The target was the ERAP1-like C-terminal domain-containing protein of Callosobruchus maculatus.

Target sequence: MEELRLIISNYEYSGLYDNFILKLVKPMFHDLGTEQRPYDTQNEKLLRLHVVTAACRLRYGRCITWAREQYYQWMHEIDPDTRNPISIDYRFIAQCTAIRAGGPYEWDFLWNRTLSEKISPVDLQTAYLSLG

Starting minibinder sequence: MDFRKMTLEELVEYLARFSGERFRRLVEEVYRENPGASPAELARRIHEAAARNPNIEAWQVELIEEIAEELEAAEAEQ

Backbone model:
Amino acid sequence: MEELRLIISNYEYSGLYDNFILKLVKPMFHDLGTEQRPYDTQNEKLLRLHVVTAACRLRYGRCITWAREQYYQWMHEIDPDTRNPISIDYRFIAQCTAIRAGGPYEWDFLWNRTLSEKISPVDLQTAYLSLG
Amino acid sequence: MDFRKMTLEELVEYLARFSGERFRRLVEEVYRENPGASPAELARRIHEAAARNPNIEAWQVELIEEIAEELEAAEAEQ
């Protein structure tokens, strides 16, 4: 009983805070988009990364469908263990979001990448973190 | 993704592919039931159906609501 009460209390508080933050993040997400632009400054690249990361963590639907689209493209690569089309900067948040919003098929795909002898150490680490 | 630039068929395919199995079935059912609907009309009908369905996740309902509003605004400017 005590544990259930604590979980419910944290959920409601987190939901109110998340909704407030999401209201601030949505216009920035719309303005910046998810596509990296040639000649972005380092500050612009970092800002876009933070906004996309926040939007997806807050369950903004446009961010979730973007992440699932990125992941879908990877799942349909001829050799997904050597070619991951998801931009390296967004790879973790896209994979993590797609796993969280997905089902066993998406989970099994990522797990199978961790069993490959061809996957790079960086991509292996990213995959393990996205599964956890 | 700019939904205003999608054809009706592109919109349906995008929603069906990237929104999960239960949302996919709902999208396909509403599409079949509304021949001749504009993208804005279809998106609104999908939203109405999703909002009534307890098996559709909150983020999916909010997503289609945003898409419908965007398409309705674009139609109104024409």

All structures and binding effects described here were predicted by computation, and none was measured.

With F18Q+G20Y+W59N in place, the target was predicted to be engaged far less well than by the starting design, which remained the running best. The binder's Phe18, in helix 1, had rested against target Arg68, Glu69 and Tyr72, while Trp59, in helix 4, had covered target Gly61, Ile64 and Thr65. Loop residue Gly20 had only grazed target Arg68. The mutant could not be placed reliably. Trading aromatic rings for amides probably removed packing surface, although the bulky new tyrosine may also have interfered.

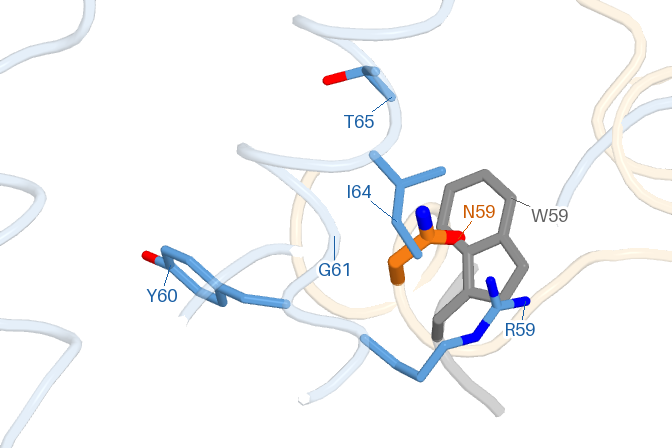
W59N is overlaid on the earlier pose, with the old side chain gray, the new one orange, and target residues including Gly61, Ile64 and Thr65 blue. Here and below, any dashes link polar atoms that lie close in one sampled model; the text follows the consensus of the predictions, so the two can differ.

The computed effect of Y14W+E66F on binding was a large decrease. Binder Tyr14 had packed against target Thr65 and hydrogen-bonded to it. Glu66, in helix 4, had done likewise with target Tyr60 and formed a salt bridge with target Arg62. No dependable complex emerged. Phenylalanine cannot supply those polar interactions, and tryptophan lacks tyrosine's hydroxyl, so either change could have been responsible.

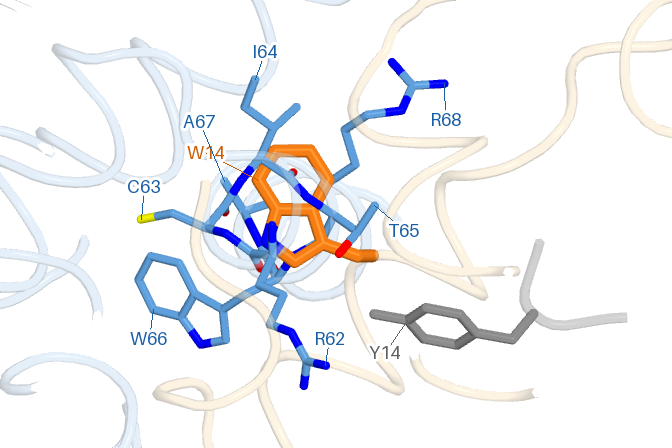
Y14W is superimposed on the earlier pose beside target residues Arg62 through Arg68.

For E57D+Q60H, predicted binding deteriorated sharply versus the running best. The binder's loop residue Glu57 had formed a salt bridge with target Arg59, whereas Gln60 had no lasting partner on the target. The mutant's position was uncertain. Aspartate keeps the charge with less reach, and histidine may have disturbed helix 4, but their effects were not separated.

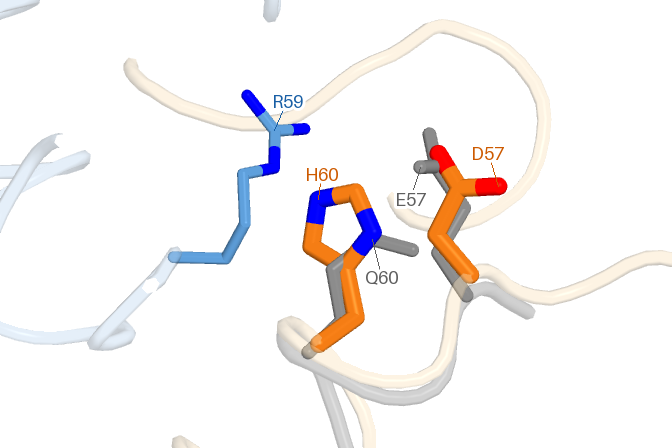
E57D+Q60H is shown with target Arg59.

Swapping in R17K+F18M gave a much weaker predicted binder. Binder Arg17 and Phe18 had both leaned on target Tyr72, and without them no convincing bound arrangement was found. Lysine preserved the charge and methionine the hydrophobicity, but both replaced a flat group with a flexible chain, suggesting that shape mattered beside the target's ring.

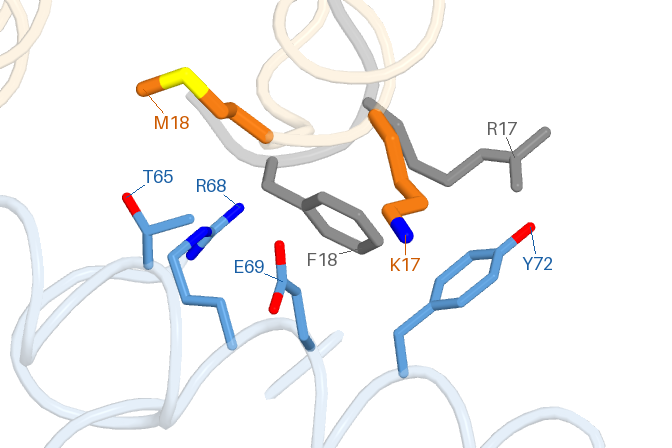
R17K+F18M appears with target Thr65, Arg68, Glu69 and Tyr72.

The outcome of F3Y+F18H+E57D was a large predicted loss of binding. In the binder's opening loop, Tyr3 lay against target Arg62 as phenylalanine had. His18 kept the backbone hydrogen bond to target Arg68 and the packing with Glu69, but no longer packed against Arg68 or Tyr72. Asp57 lost the salt bridge to target Arg59, and binder Tyr14 lost its hydrogen bond to target Thr65. The smaller, more polar ring at position 18 plausibly contributed to the decline.

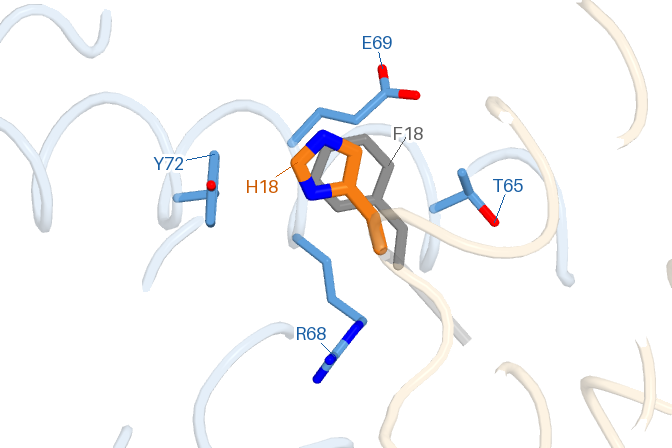
F18H is drawn with target Thr65, Arg68, Glu69 and Tyr72.

When R24G+A40G+A43M was made, predicted recognition of the target improved, and this mutant became the running best. Binder position 24 in helix 2 and positions 40 and 43 in helix 3 had no persistent target contact before or after. Elsewhere, binder Tyr14 lost its hydrogen bond to target Thr65, and Glu57 its salt bridge to target Arg59. The contacts did not explain the gain.

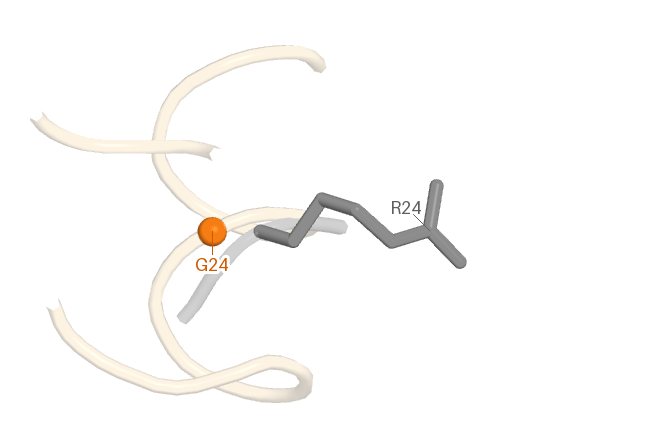
R24G is shown with no target residue near enough to draw.

With Y14F+F18Y+E57Q added, modelled engagement was far poorer than for the new running best. Binder Phe14 still lay against target Thr65, and Tyr18 retained the backbone hydrogen bond to target Arg68 and the packing with Glu69 and Tyr72. The binder shifted, however, and its residue 57 brushed target Ala101 instead of Arg59. With the main contacts at these positions preserved, the cause remained unclear.

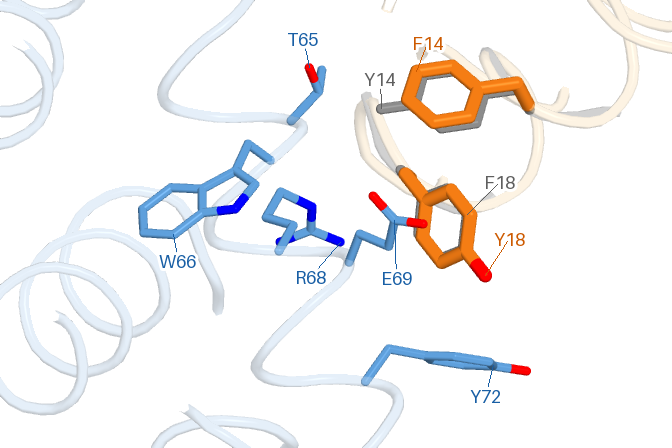
Y14F+F18Y appears with target Thr65, Trp66, Arg68, Glu69 and Tyr72.

For F18I+G20K+E70A, the computed result was a steep decrease in binding. Binder Glu70, in helix 4, had paired with target Arg62, which alanine cannot do. Isoleucine removed the ring that had met target Glu69 and Tyr72, and lysine introduced a positive charge near target Arg68. Any of these could have hurt, but the mutant yielded no trustworthy pose to distinguish them.

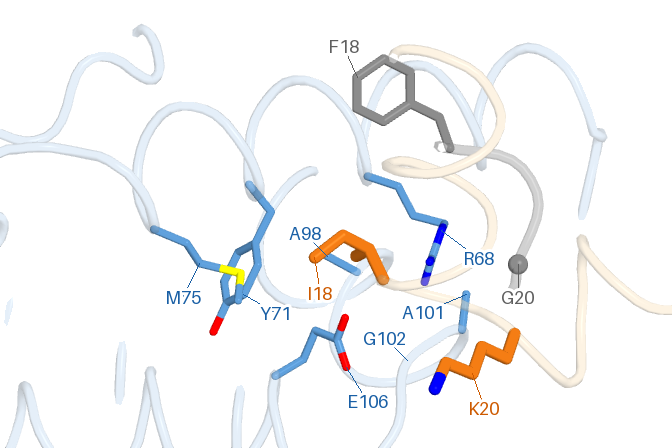
F18I+G20K is laid onto the earlier pose, with target residues including Arg68, Tyr71, Met75 and Ala101.

With S19T+E62D, predicted binding improved over the running best, and both changes were carried forward. Binder Thr19, in helix 1, skimmed target Thr65 and Arg68 just as serine had, while position 62 in helix 4 remained without a regular target contact. Threonine's extra methyl group may have firmed up local packing, but the contacts offered no explanation, and neither change was tested alone.

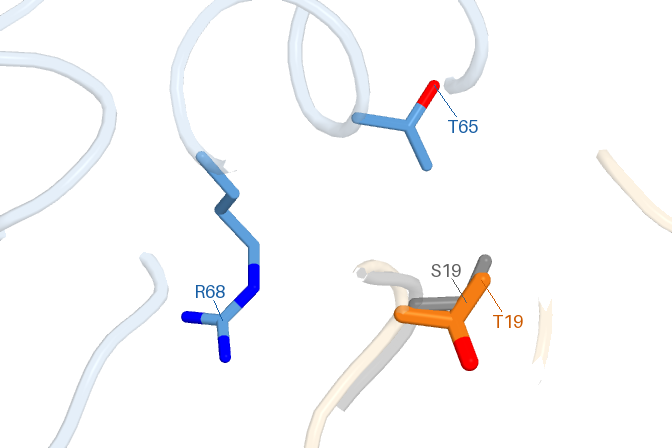
S19T is shown beside target Thr65 and Arg68.

Swapping in F23M+E29R+I56L produced a stronger predicted binder, which became the running best. Binder positions 23 and 29 in helix 2 and loop position 56 made no sustained target contact in either form. Yet binder Tyr14 regained its hydrogen bond to target Thr65, and Phe18 now packed against that threonine too. The changes may have acted indirectly, by adjusting how helix 1 sat on the target.

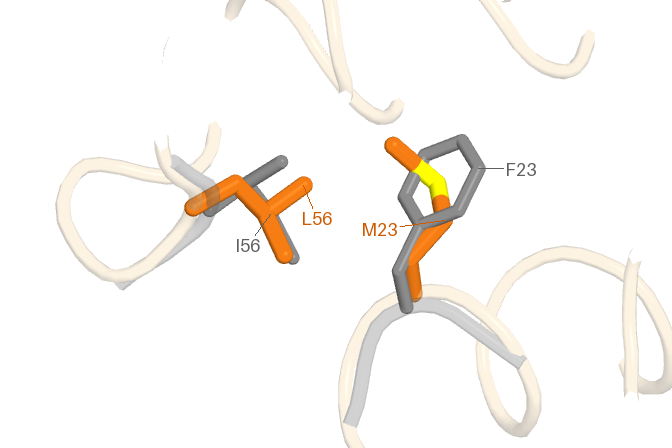
F23M+I56L is shown with no target residue within drawing distance.

The outcome of T19V+G20Q was a heavy loss of computed binding. Binder Thr19 had made only glancing contact with target Thr65, as had Gly20 with target Arg68, yet the mutant had no well-defined placement. Such light contacts hardly explained the loss. Glycine may have permitted a turn after helix 1 that glutamine disfavored, or the threonine hydroxyl may have supported the local structure.

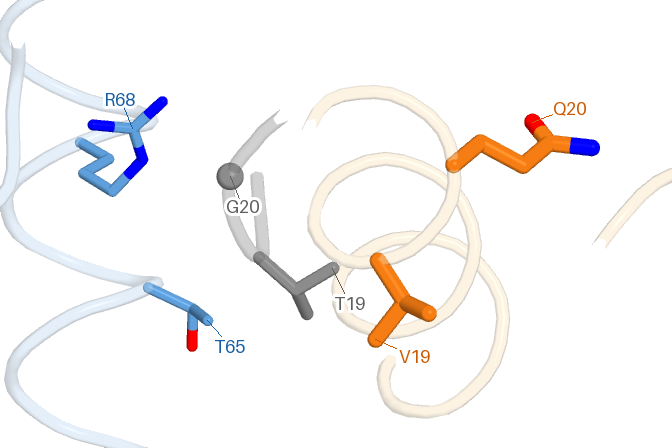
T19V+G20Q is overlaid on the earlier pose near target Thr65 and Arg68.

Once F3M+R17Y+E70L was made, predicted recognition deteriorated greatly. Binder Phe3 and Glu70 had both held target Arg62, through packing and charge respectively, while Arg17 had rested on target Tyr72. The new contacts could not be assigned with confidence. Leucine cannot form a salt bridge, so a loosened hold on target Arg62 was one plausible cause.

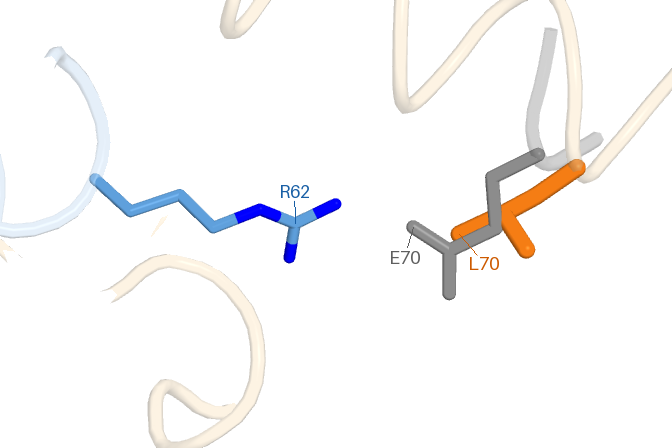
E70L is superimposed on the earlier pose next to target Arg62.

With F18Q+W59D in place, the target was expected to be engaged far worse than by the running best. Binder Phe18 had spanned target Thr65, Arg68, Glu69 and Tyr72, and Trp59 had covered target Gly61, Ile64 and Thr65. No reliable complex was obtained. Smaller polar groups probably could not replace these broad surfaces, and aspartate would be costly to bury against isoleucine.

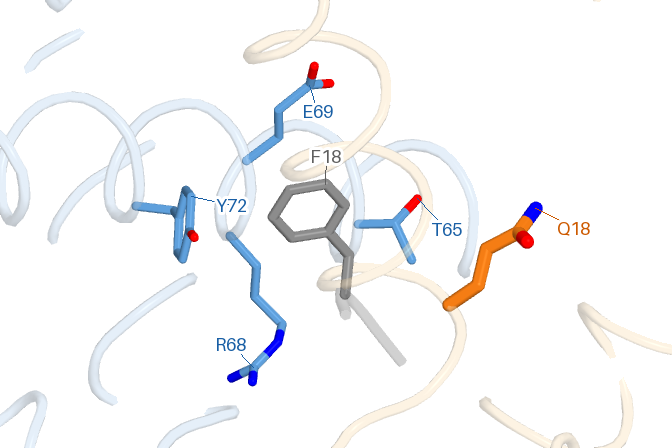
F18Q is set on the earlier pose with target Thr65, Arg68, Glu69 and Tyr72.

The modelled effect of R17L+E70T was a large decrease in binding. The changes removed the binder arginine that had lain against target Tyr72 and the carboxylate that had paired with target Arg62, leaving the pose unresolved. Leucine may have fitted the tyrosine less well, and threonine lacks both the reach and the charge of glutamate.

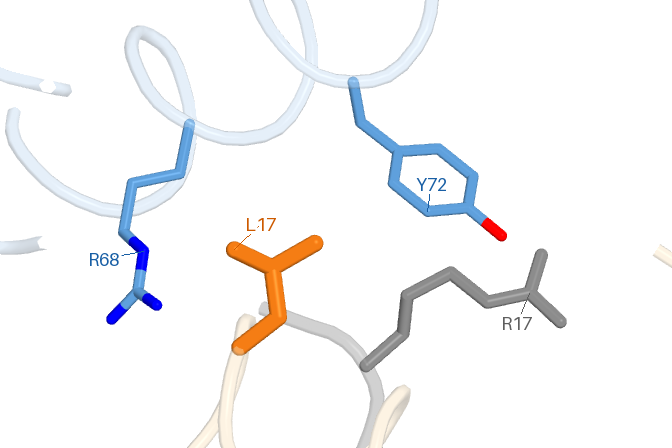
R17L appears with target Arg68 and Tyr72.

For Y14F+R17A+G20A, predicted binding fell far below that of the running best. Phenylalanine lacked the hydroxyl available to binder Tyr14 for hydrogen bonding with target Thr65. Ala17 offered little surface to target Tyr72, and Ala20 may have restricted the loop near target Arg68. The mutant found no credible pose, and the loss could not be traced to one change.

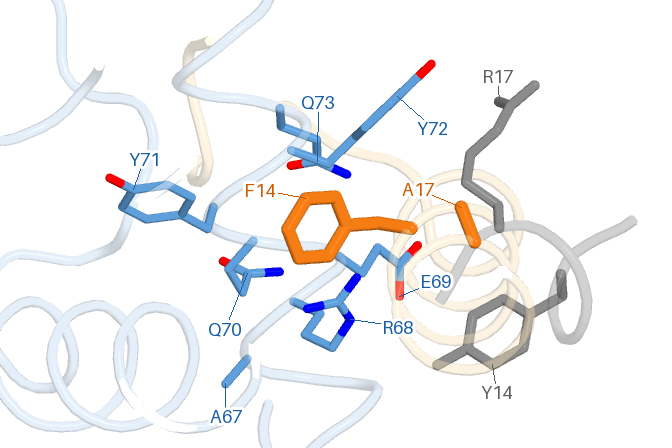
Y14F+R17A is overlaid on the earlier pose beside target residues Ala67 through Gln73.

Swapping in F3L+Y14F+F18M left a far weaker predicted binder. Binder Phe3 had met target Arg62, Tyr14 had bonded to target Thr65, and Phe18 had reached from that threonine to target Tyr72. Although every replacement was hydrophobic, the mutant could not be positioned securely, suggesting that ring shape, the hydroxyl or both mattered.

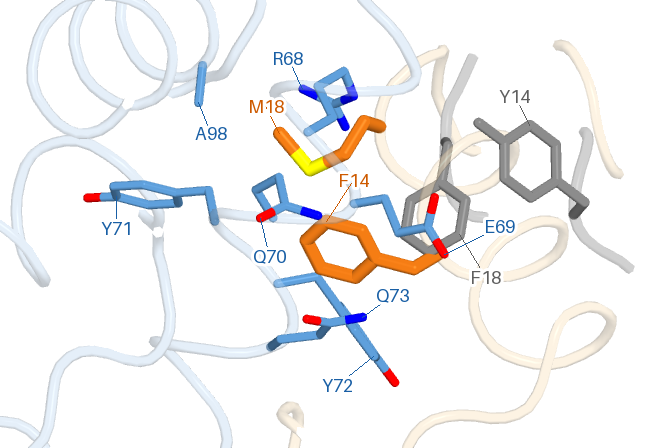
Y14F+F18M is laid onto the earlier pose, with target residues including Arg68, Glu69 and Tyr72.

The overall best design combined R24G+A40G+A43M, S19T+E62D and F23M+E29R+I56L. It was predicted to bind far better than the start, and its interface was modelled with confidence.

Final sequence: MDFRKMTLEELVEYLARFTGERMGRLVERVYRENPGASPGELMRRIHEAAARNPNLEAWQVDLIEEIAEELEAAEAEQ

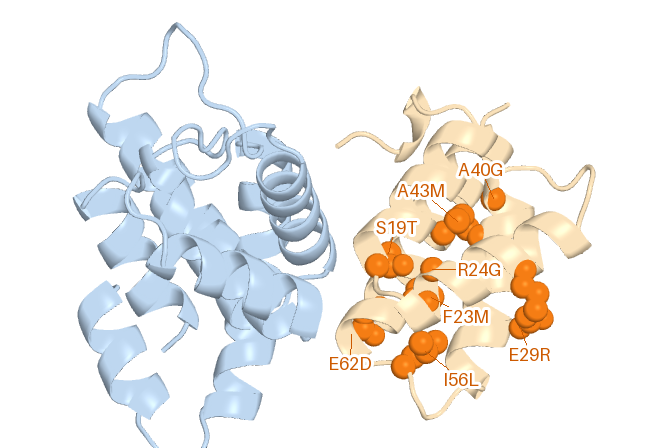
The final complex is shown with the target pale blue, the binder pale orange, and side chains that differ from the start as orange spheres.

The predictions favored a binder that laid broad, flat side chains along the target's helical surface from Gly61 to Tyr72. In binder helix 1, this meant Tyr14 packing and hydrogen-bonding with target Thr65, Arg17 resting on target Tyr72, and Phe18 covering target Thr65, Arg68, Glu69 and Tyr72, with a backbone hydrogen bond to Arg68. In helix 4, it meant a large ring, Trp59, over target Gly61, Ile64 and Thr65, and hydrophobic Leu63, never varied, against target Gly61 and Arg62.

They also favored long acidic side chains at binder positions 66 and 70. Both glutamates paired with target Arg62, and Glu66 also reached target Lys26 and Tyr60. The binder's Phe3 packed against the same arginine, and its Met1 added a backbone hydrogen bond. The salt bridge from binder Glu57 to target Arg59 appeared dispensable, although every mutant replacing that glutamate fared poorly.

The predictions argued against replacing the interface aromatics or Arg17, even conservatively, against neutralizing Glu66 or Glu70, and against enlarging Gly20. Because these binder changes always came in groups, no individual requirement was established. The predicted gains came from keeping the main contact residues and varying positions at the edge of the interface or away from it.